# Shaping a minibinder against human BTBD19

The binder covered a surface of human BTB/POZ domain-containing protein 19 (BTBD19) made up of an exposed strand edge, a hydrophobic patch beside it, and neighboring helices bearing both charged and nonpolar side chains.

Target sequence: MEPLGLVVHGKAEPFSAALRSLVNNPRYSDVCFVVGQERQEVFAHRCLLACRCNFFQRLLGTEPGPGVPSPVVLSTVPTEAFLAVLEFLYTNSVKLYRHSVLEVLTAAVEYGLEELRELCLQFVVKVLDVDLVCEALQVAVTFGLGQLQERCVAFIEAHSQEALRTRGFLELSAAALLPLLRSDKLCVDEAELVRAARSWARVGAAVLERPVAEVAAPVVKELRLALLAPAELSALEEQNRQEPLIPVEQIVEAWKCHALRRGDEARGAPCRRRRGTLPREHHRFLDLSFK

Starting minibinder, 81 residues: SKVVLIRIYAWRHSPERIIRKAWEEAREYAEEGYEVWIYIYGGTEEELRRILEALKELLEKAGLKVRVEVEDGYIWIIARE

Predicted starting complex, target first:
């Protein structure tokens, strides 16, 4: 029979503080990371990384040889976010800040740190605001974070006009923009939404080195042109001649809806008014689309 | 040994720019003896396939051993001497 024994515990805070003192500390370190665009050196300890994180176990490989620690370059992660990951790995705790949490979340996903990912998700939702939400949506779509995506879309639906004016909106991928344009709950006039989409496509055109029309092609069918007043549709045609955004066929279909004075329920979303918007006089011909 | 990890978001660059950027950075580090890990997120399947084929060809032509792994939603390329 085994002898009777009792598990006893020391105080957690002094233990954690001792380990925290090793974060980015060259003392006893056996790996040096070169982090971010500034190429900042960050010292670390292989045993702590490998035992806490399978990604680092794989990245660092076998035991270090005798001699100088091998450098590891992490070219895109910001130093602040990487230090937060190290603090979590060393101490099982970390202070999160609104300005860096999306980068910490991204690192947690990349490094396979499931608990840190969940903690970051909870924090992002708590600090979500109009200036963060589009960047958060992009992260959610990029990494398939469905719950965060739903929360970001709901937030944007409630703050539509403000969100569409942010830099974060202009920097969305087409894949991240699509769920917004498909939403019936978006509280923005369709004419303003068309202008926001053009601004978005112009930024994408500069970044991707592609024509505005090519950048917009994945998303323009979600614009509900039948909701535009005839004068707005005419202005859109003139803008489209100078800077093509929307295929002529889509504009023609909108004119057909006005000319025939009926919505087309078979085409799905193009005739439905966004629920957060007030009806306009020319929408009277489209009311059958809301059945 | 030495490792460099390069992350690229495909929606922020043209495919041609991704290929050039990744190739130039990977070559420089490989010449210094680094094992190069390239992660590319986003993009359409056609765009990712084009990028993958071009980068693999460039890296192998430069004499590097290339291993490619495809995951749901991204690809990564591992190149070493």
């Amino acid at each position: 029979m085994e002898p009777l024994g009792l598990v006893v515990h020391g105080k957690a805070e002094p233990f954690s503080a001792a380990l925290r003192s090793l974060v980015n500390n060259p003392r006893y370190s056996d790996v040096c990371f070169v982090v971010g665009q500034e190429r900042q050196e960050v010292f670390a300890h292989r045993c702590l990384l490998a035992c806490r994180c399978n990604f680092f176990q794989r990245l660092l490989g076998t035991e270090p040889g005798p001699g100088v620690p091998s450098p590891v370059v992490l070219s895109t992660v910001p130093t602040e976010a990487f230090l937060a990951v190290l603090e979590f790995l060393y101490t099982n705790s970390v202070k999160l800040y609104r300005h860096s949490v999306l980068e910490v979340l991204t690192a947690a996903v990349e490094y396979g740190l499931e608990e840190l990912r969940e903690l970051c998700l909870q924090f992002v939702v708590k600090v979500l605001d109009v200036d963060l939400v589009c960047e958060a949506l992009q992260v959610a779509v990029t990494f398939g974070l469905g719950q965060l995506q739903e929360r970001c879309v709901a937030f944007i639906e409630a703050h539509s006009q403000e969100a569409l004016r942010t830099r974060g909106f202009l920097e969305l991928s087409a894949a991240a923009l699509l769920p917004l344009l498909r939403s019936d709950k978006l509280c923005v006039d369709e004419a303003e939404l068309v202008r926001a989409a053009r601004s978005w496509a112009r930024v994408g055109a500069a970044v991707l080195e592609r024509p505005v029309a090519e950048v917009a092609a994945p998303v323009v069918k979600e614009l509900r042109l039948a909701l535009l007043a005839p004068a707005e549709l005419s202005a859109l045609e003139e803008q489209n001649r100078q800077e093509p955004l929307i295929p002529v066929e889509q504009i023609v279909e909108a004119w057909k809806c006005h000319a025939l004075r009926r919505g087309d329920e078979a085409r799905g979303a193009p005739c439905r008014r966004r629920r957060g918007t007030l009806p306009r006089e020319h929408h009277r011909f489209l009311d059958l689309s809301f059945k | 040994s030495k490792v460099v990890l390069i992350r690229i978001y495909a929606w922020r660059h043209s495919p041609e720019r991704i290929i050039r950027k990744a190739w130039e950075e990977a070559r420089e580090y490989a010449e210094e003896g680094y094992e190069v890990w390239i992660y590319i997120y986003g993009g359409t399947e056609e765009e990712l396939r084009r990028i993958l084929e071009a980068l693999k060809e460039l890296l192998e032509k430069a004499g590097l051993k290339v291993r490619v792994e495809v995951e749901d939603g991204y690809i990564w390329i591992i190149a070493r001497e």

The binder's first strand paired with the target backbone at Pro71, Val73 and Ser75. Binder Leu5 and Trp37 covered the patch around target Phe55, binder Arg7 formed a salt bridge with target Glu110, and binder Trp11 reached target Gln138, Thr142 and Ser173.

Nothing here was measured: the structures were predicted, and every outcome was inferred from them. Each variant was compared with the baseline, the best design up to that point.

## Glutamine in place of Glu25

Predicted affinity fell with glutamine in place of Glu25, in the binder's first helix. The glutamate had only grazed target Ser75, and the glutamine found no lasting partner. Binder Tyr29 also came off target Val73, which may have cost more than binder Tyr41 gained against target Glu110.

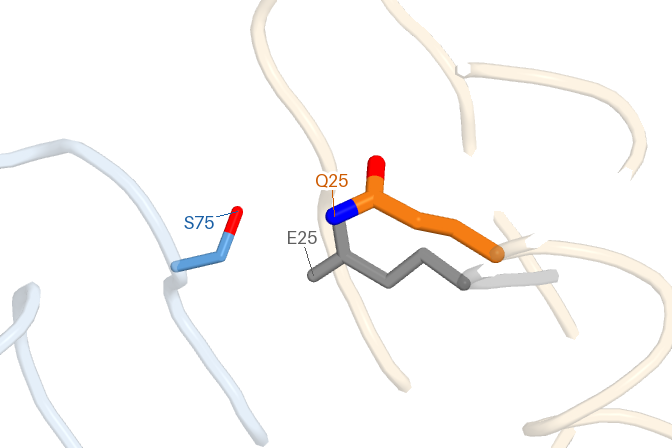
Glutamine (orange) in place of binder Glu25 (gray), with target Ser75 (blue). These views use one predicted model apiece and draw its polar contacts as dashes; only those that persist from model to model count as bonds in the text.

## Isoleucine in place of Val68

Isoleucine in place of Val68, on the binder's third strand, was computed to be slightly unfavorable. Neither side chain engaged the target. Binder Val3 lost its backbone hydrogen bond to target Pro71, but others formed elsewhere, leaving the small decline without a clear cause.

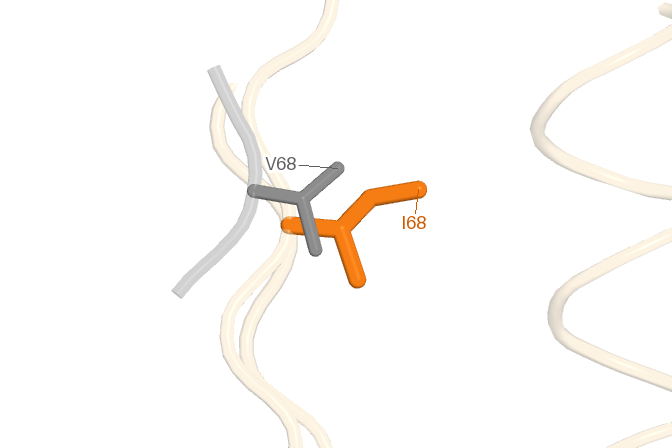
Isoleucine in place of binder Val68, with no target residue near enough to draw.

## Phenylalanine in place of Leu5

Phenylalanine in place of Leu5, on the binder's pairing strand, left predicted affinity about the same. The ring kept leucine's contacts with target Phe55 and Leu74 and reached Leu59 and Val72 as well. Binder Trp37 lost target Leu59, however, and the binder's N-terminal end loosened from target Pro71, suggesting an even trade.

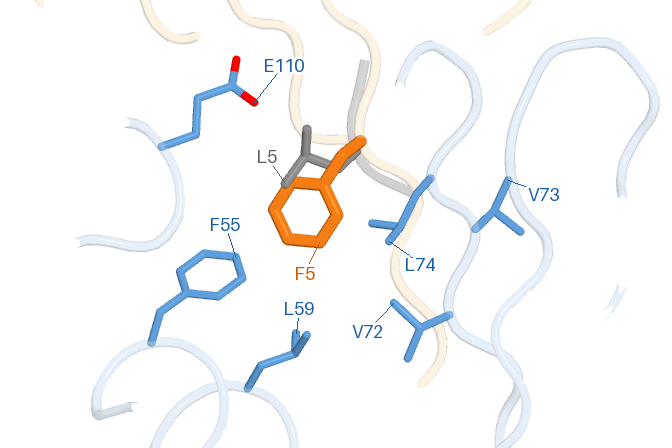
Phenylalanine in place of binder Leu5, among target Phe55, Leu59, Val72 and Leu74.

## Threonine in place of Tyr74

On the binder's fourth strand, threonine in place of Tyr74 was predicted to diminish binding. Neither residue held a steady contact with the target, and the interface only gained contacts elsewhere, so these did not explain the result. The starting design remained the baseline.

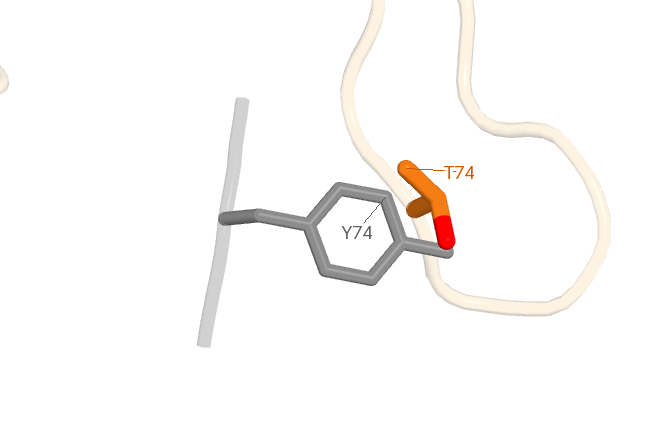
Threonine in place of binder Tyr74, with the old binder overlaid on the new pose and no target residue near enough to draw.

## Isoleucine in place of Val3, tryptophan of Tyr9, glutamate of Ile78

With isoleucine in place of Val3, tryptophan in place of Tyr9 and glutamate in place of Ile78, predicted affinity rose, and this variant became the baseline. On the binder's first strand, Tyr9 had merely brushed target Thr106, whereas the broader tryptophan ring lay against Thr106, Thr142 and Phe143. Binder Ile3 preserved valine's backbone pairing and contact with target Leu59, while position 78, on the fourth strand, stayed out of the interface. Burial of the tryptophan seemed the likeliest source of the gain, though no variant isolated it.

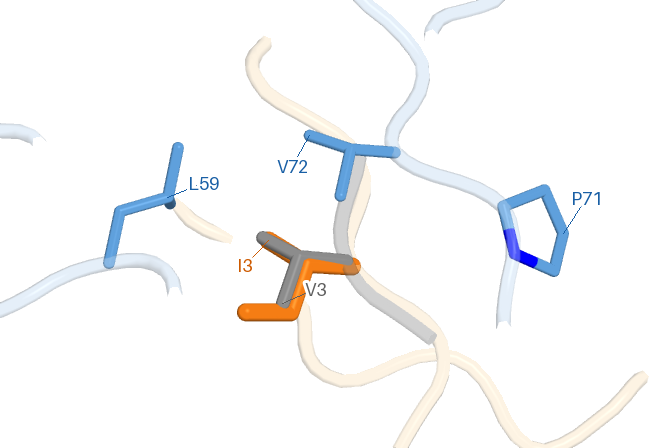
Isoleucine in place of binder Val3, with target Leu59, Pro71 and Val72.

## Aspartate in place of Ser1, valine of Lys2, methionine of Glu25, arginine of Tyr39

Aspartate in place of Ser1, valine in place of Lys2, methionine in place of Glu25 and arginine in place of Tyr39 were together predicted to be harmful. Binder position 1 lost its light touch on target Ser70, position 2 shifted from target Pro71 to Ser70, and Ile3 lost its backbone bond to target Pro71. The methionine, like the glutamate, only skimmed target Ser75.

On the binder's second strand, Arg39 hydrogen-bonded to the backbone of target Glu110 but sat close to target Arg58. Charge repulsion or the frayed strand pairing could have contributed.

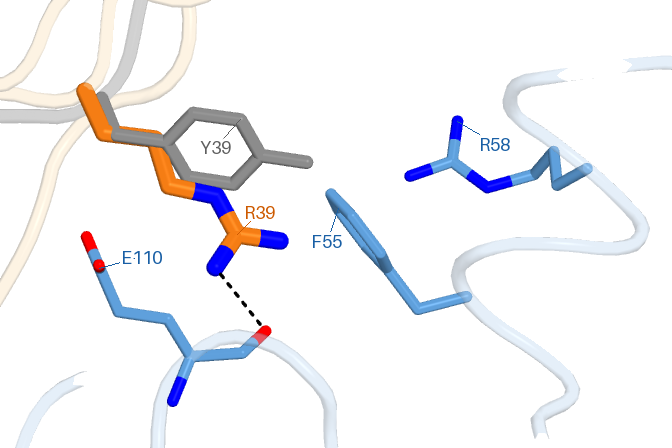
Arginine in place of binder Tyr39, with target Phe55, Arg58 and Glu110.

## Tyrosine in place of Trp37

Tyrosine in place of Trp37 was predicted to be harmless but no better, and was not kept. The smaller ring, on the binder's second strand, held target Leu59 and let go of Arg58. Binder Leu5 regained hydrogen bonds to target Ser75 that the baseline had lost, perhaps in compensation.

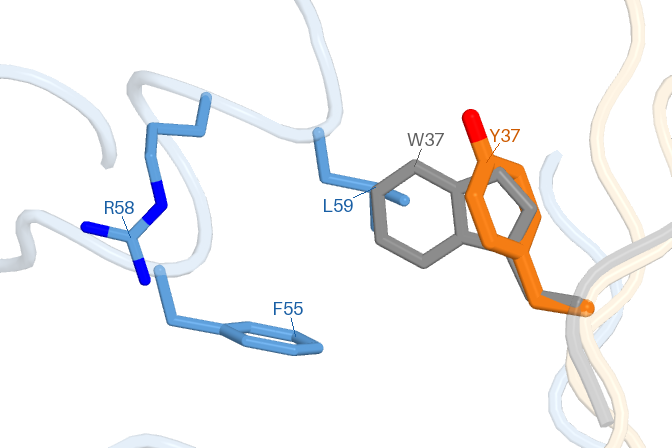
Tyrosine in place of binder Trp37, with target Phe55, Arg58 and Leu59.

## Arginine in place of Tyr39, lysine of Glu71, tyrosine of Trp76

Arginine in place of Tyr39, lysine in place of Glu71 and tyrosine in place of Trp76 were predicted to boost binding slightly, and all were carried forward. Binder Tyr39 had only brushed target Phe55 and Arg58. The long arginine again donated a hydrogen bond to the backbone of target Glu110, this time without crowding Arg58, which may have made it easier to accommodate. Binder position 76, on the fourth strand, gave up its contact with target Arg58, and position 71, on the third, had no steady contact before or after. No single mutation could be credited.

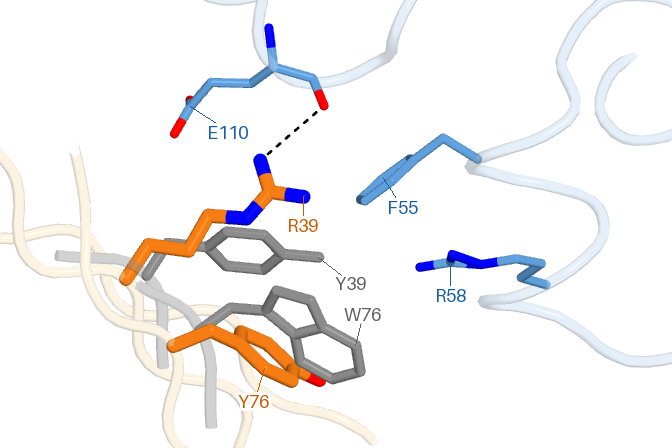
Arginine in place of binder Tyr39 and tyrosine in place of Trp76, with target Phe55, Arg58 and Glu110.

## Glutamate in place of Lys2, tryptophan of Lys21

Glutamate in place of Lys2, paired with tryptophan in place of Lys21, was computed to be unfavorable. Binder position 2 left target Pro71 for Ser70 and a salt bridge with Arg46, while position 21, in the first helix, remained off the target. Binder Trp11 lost its contact with target Thr142. Salt bridges exposed to water often contribute little, which might be why this one did not rescue the pair.

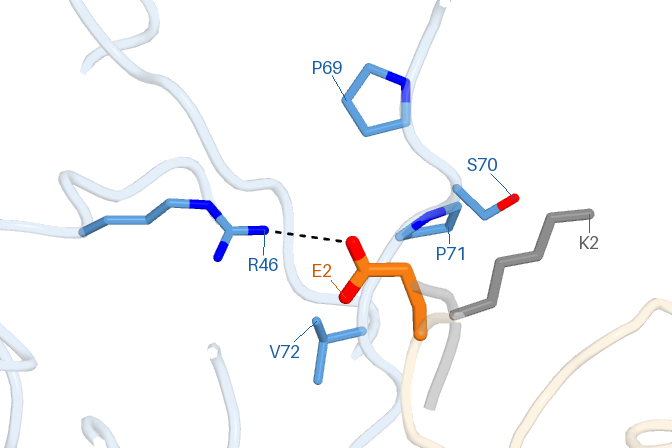
Glutamate in place of binder Lys2, with target Arg46, Ser70 and Pro71.

## Threonine in place of Lys2, lysine of Arg12, tryptophan of Lys21

Threonine in place of Lys2, lysine in place of Arg12 and tryptophan in place of Lys21 left predicted affinity essentially unchanged, so the baseline stood. The compact threonine traded target Pro71 for Ser70 and Val72. Binder loop position 12 stayed at the fringe near target Val207, and the tryptophan again found no partner. Binder Tyr34 gained a hydrogen bond to the backbone of target Pro71, possibly offset by binder Leu5 leaving target Phe55.

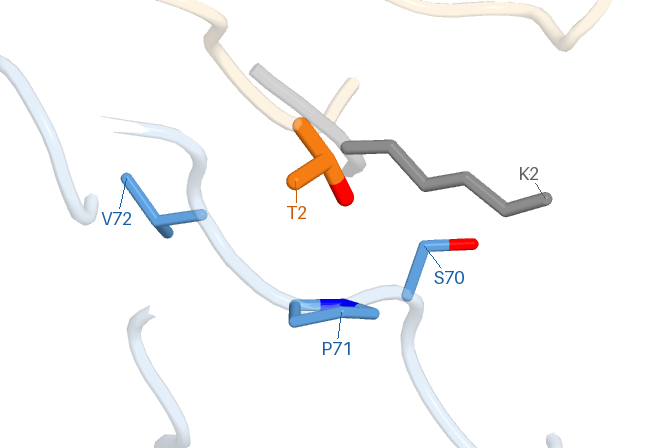
Threonine in place of binder Lys2, with target Ser70, Pro71 and Val72.

## Phenylalanine in place of Leu5, tryptophan of Lys21

Combining phenylalanine in place of Leu5 with tryptophan in place of Lys21 was computed to be neutral, and neither was retained. Binder Phe5 kept target Phe55 and Leu74, reached Glu110 and restored backbone pairing with Ser75. Binder Trp21 still made no lasting contact. The contacts did not reveal why the fuller interface brought no benefit.

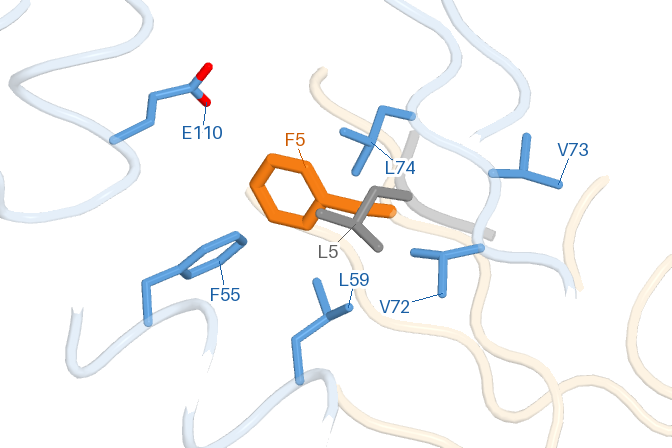
Phenylalanine in place of binder Leu5, with target Phe55, Leu74 and Glu110.

## Tryptophan in place of Ala10, histidine of Trp11, tryptophan of Tyr34

With tryptophan in place of Ala10, histidine in place of Trp11 and tryptophan in place of Tyr34, all in binder loops, predicted affinity fell sharply. Binder Trp10 lost alanine's faint contact with target Leu208, and the smaller His11 kept target Gln138 and Ser173 but not Thr142. Binder Trp34 covered target Pro71 and Val73 as tyrosine had. Despite new salt bridges elsewhere, binder Tyr29 left target Val73 and binder Arg39 lost its bond to target Glu110, suggesting a disturbance that spread beyond the mutated loops.

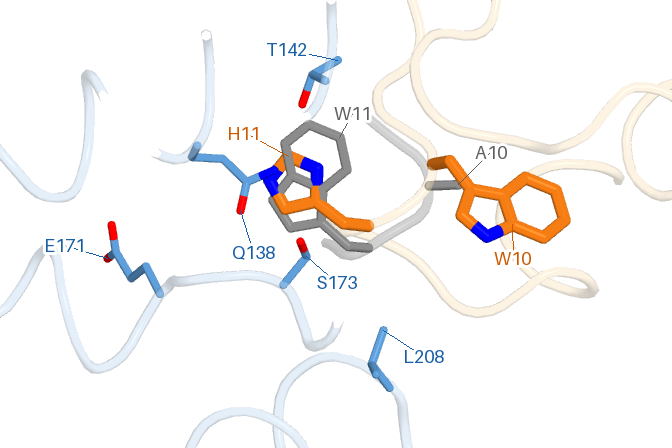
Histidine in place of binder Trp11 and tryptophan in place of Ala10, with target Gln138, Thr142, Ser173 and Leu208.

## Threonine in place of Lys2, phenylalanine of Leu5, lysine of Arg12

Threonine in place of Lys2, phenylalanine in place of Leu5 and lysine in place of Arg12 were together predicted to be helpful, giving a new baseline. Binder Thr2 again took up target Ser70 and Val72, and binder Tyr34 bonded to the backbone of target Pro71. Binder Phe5 reached target Glu110 and held Phe55, which leucine had lost in the earlier threonine variant. Binder Lys12 remained peripheral.

Each mutation had already appeared in a variant computed to be neutral. They may have complemented one another, or binder Trp21, absent here, may have masked a benefit in the variants that carried it.

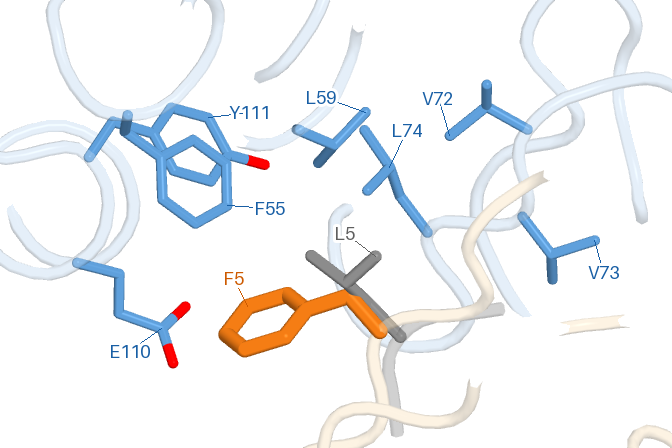
Phenylalanine in place of binder Leu5, with target Phe55, Leu74, Glu110 and Tyr111.

## Valine in place of Tyr34

Valine in place of binder Tyr34 was predicted to diminish binding and was dropped. The tyrosine had rested on target Ser70 and Val73 and hydrogen-bonded to the backbone of Pro71. Valine, short and without a hydroxyl, kept none of this. Binder Thr2 also lost its contacts, suggesting that the ring helped organize this end of the interface.

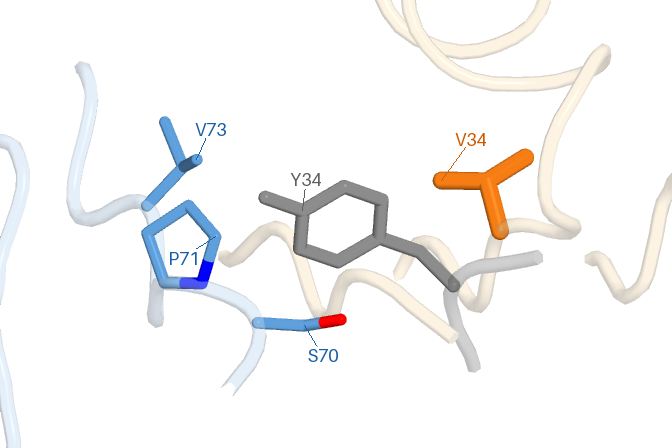
Valine in place of binder Tyr34, with target Ser70, Pro71 and Val73.

## What BTBD19 wants from a binder

The best design carried Thr2, Ile3, Phe5, Trp9, Lys12, Arg39, Lys71, Tyr76 and Glu78. Its predicted binding was far better than the starting design's, and its interface was modelled with confidence.

Best design: STIVFIRIWAWKHSPERIIRKAWEEAREYAEEGYEVWIRIYGGTEEELRRILEALKELLEKAGLKVRVEVKDGYIYIEARE

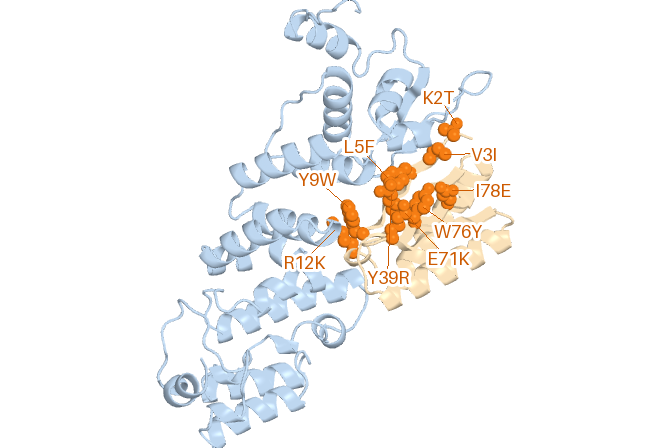
The whole final complex, with the target pale blue, the binder pale orange and side chains that differ from the start as orange spheres.

The predictions favored a binder strand paired with the target backbone at Val73 and Ser75, with hydrophobic side chains at binder positions 3 and 5 covering target Leu59, Phe55 and Leu74. Phenylalanine at 5 came out ahead only alongside Thr2 and Lys12. The favored designs set tryptophans at binder 9 and 11 around target Thr142, and surrounded target Glu110 with a salt bridge from binder Arg7 and hydrogen bonds from binder Arg39 and Tyr41. Binder position 34 preferred tyrosine to valine, while 37 accepted either tryptophan or tyrosine.

The predictions argued against shortening binder Tyr34 and, less certainly because the mutations came in groups, against acidic residues at the binder's N-terminus or a bulky residue 10 beside a smaller 11. They also favored leaving binder Glu25 and Tyr74 alone, even though these made little or no contact with the target.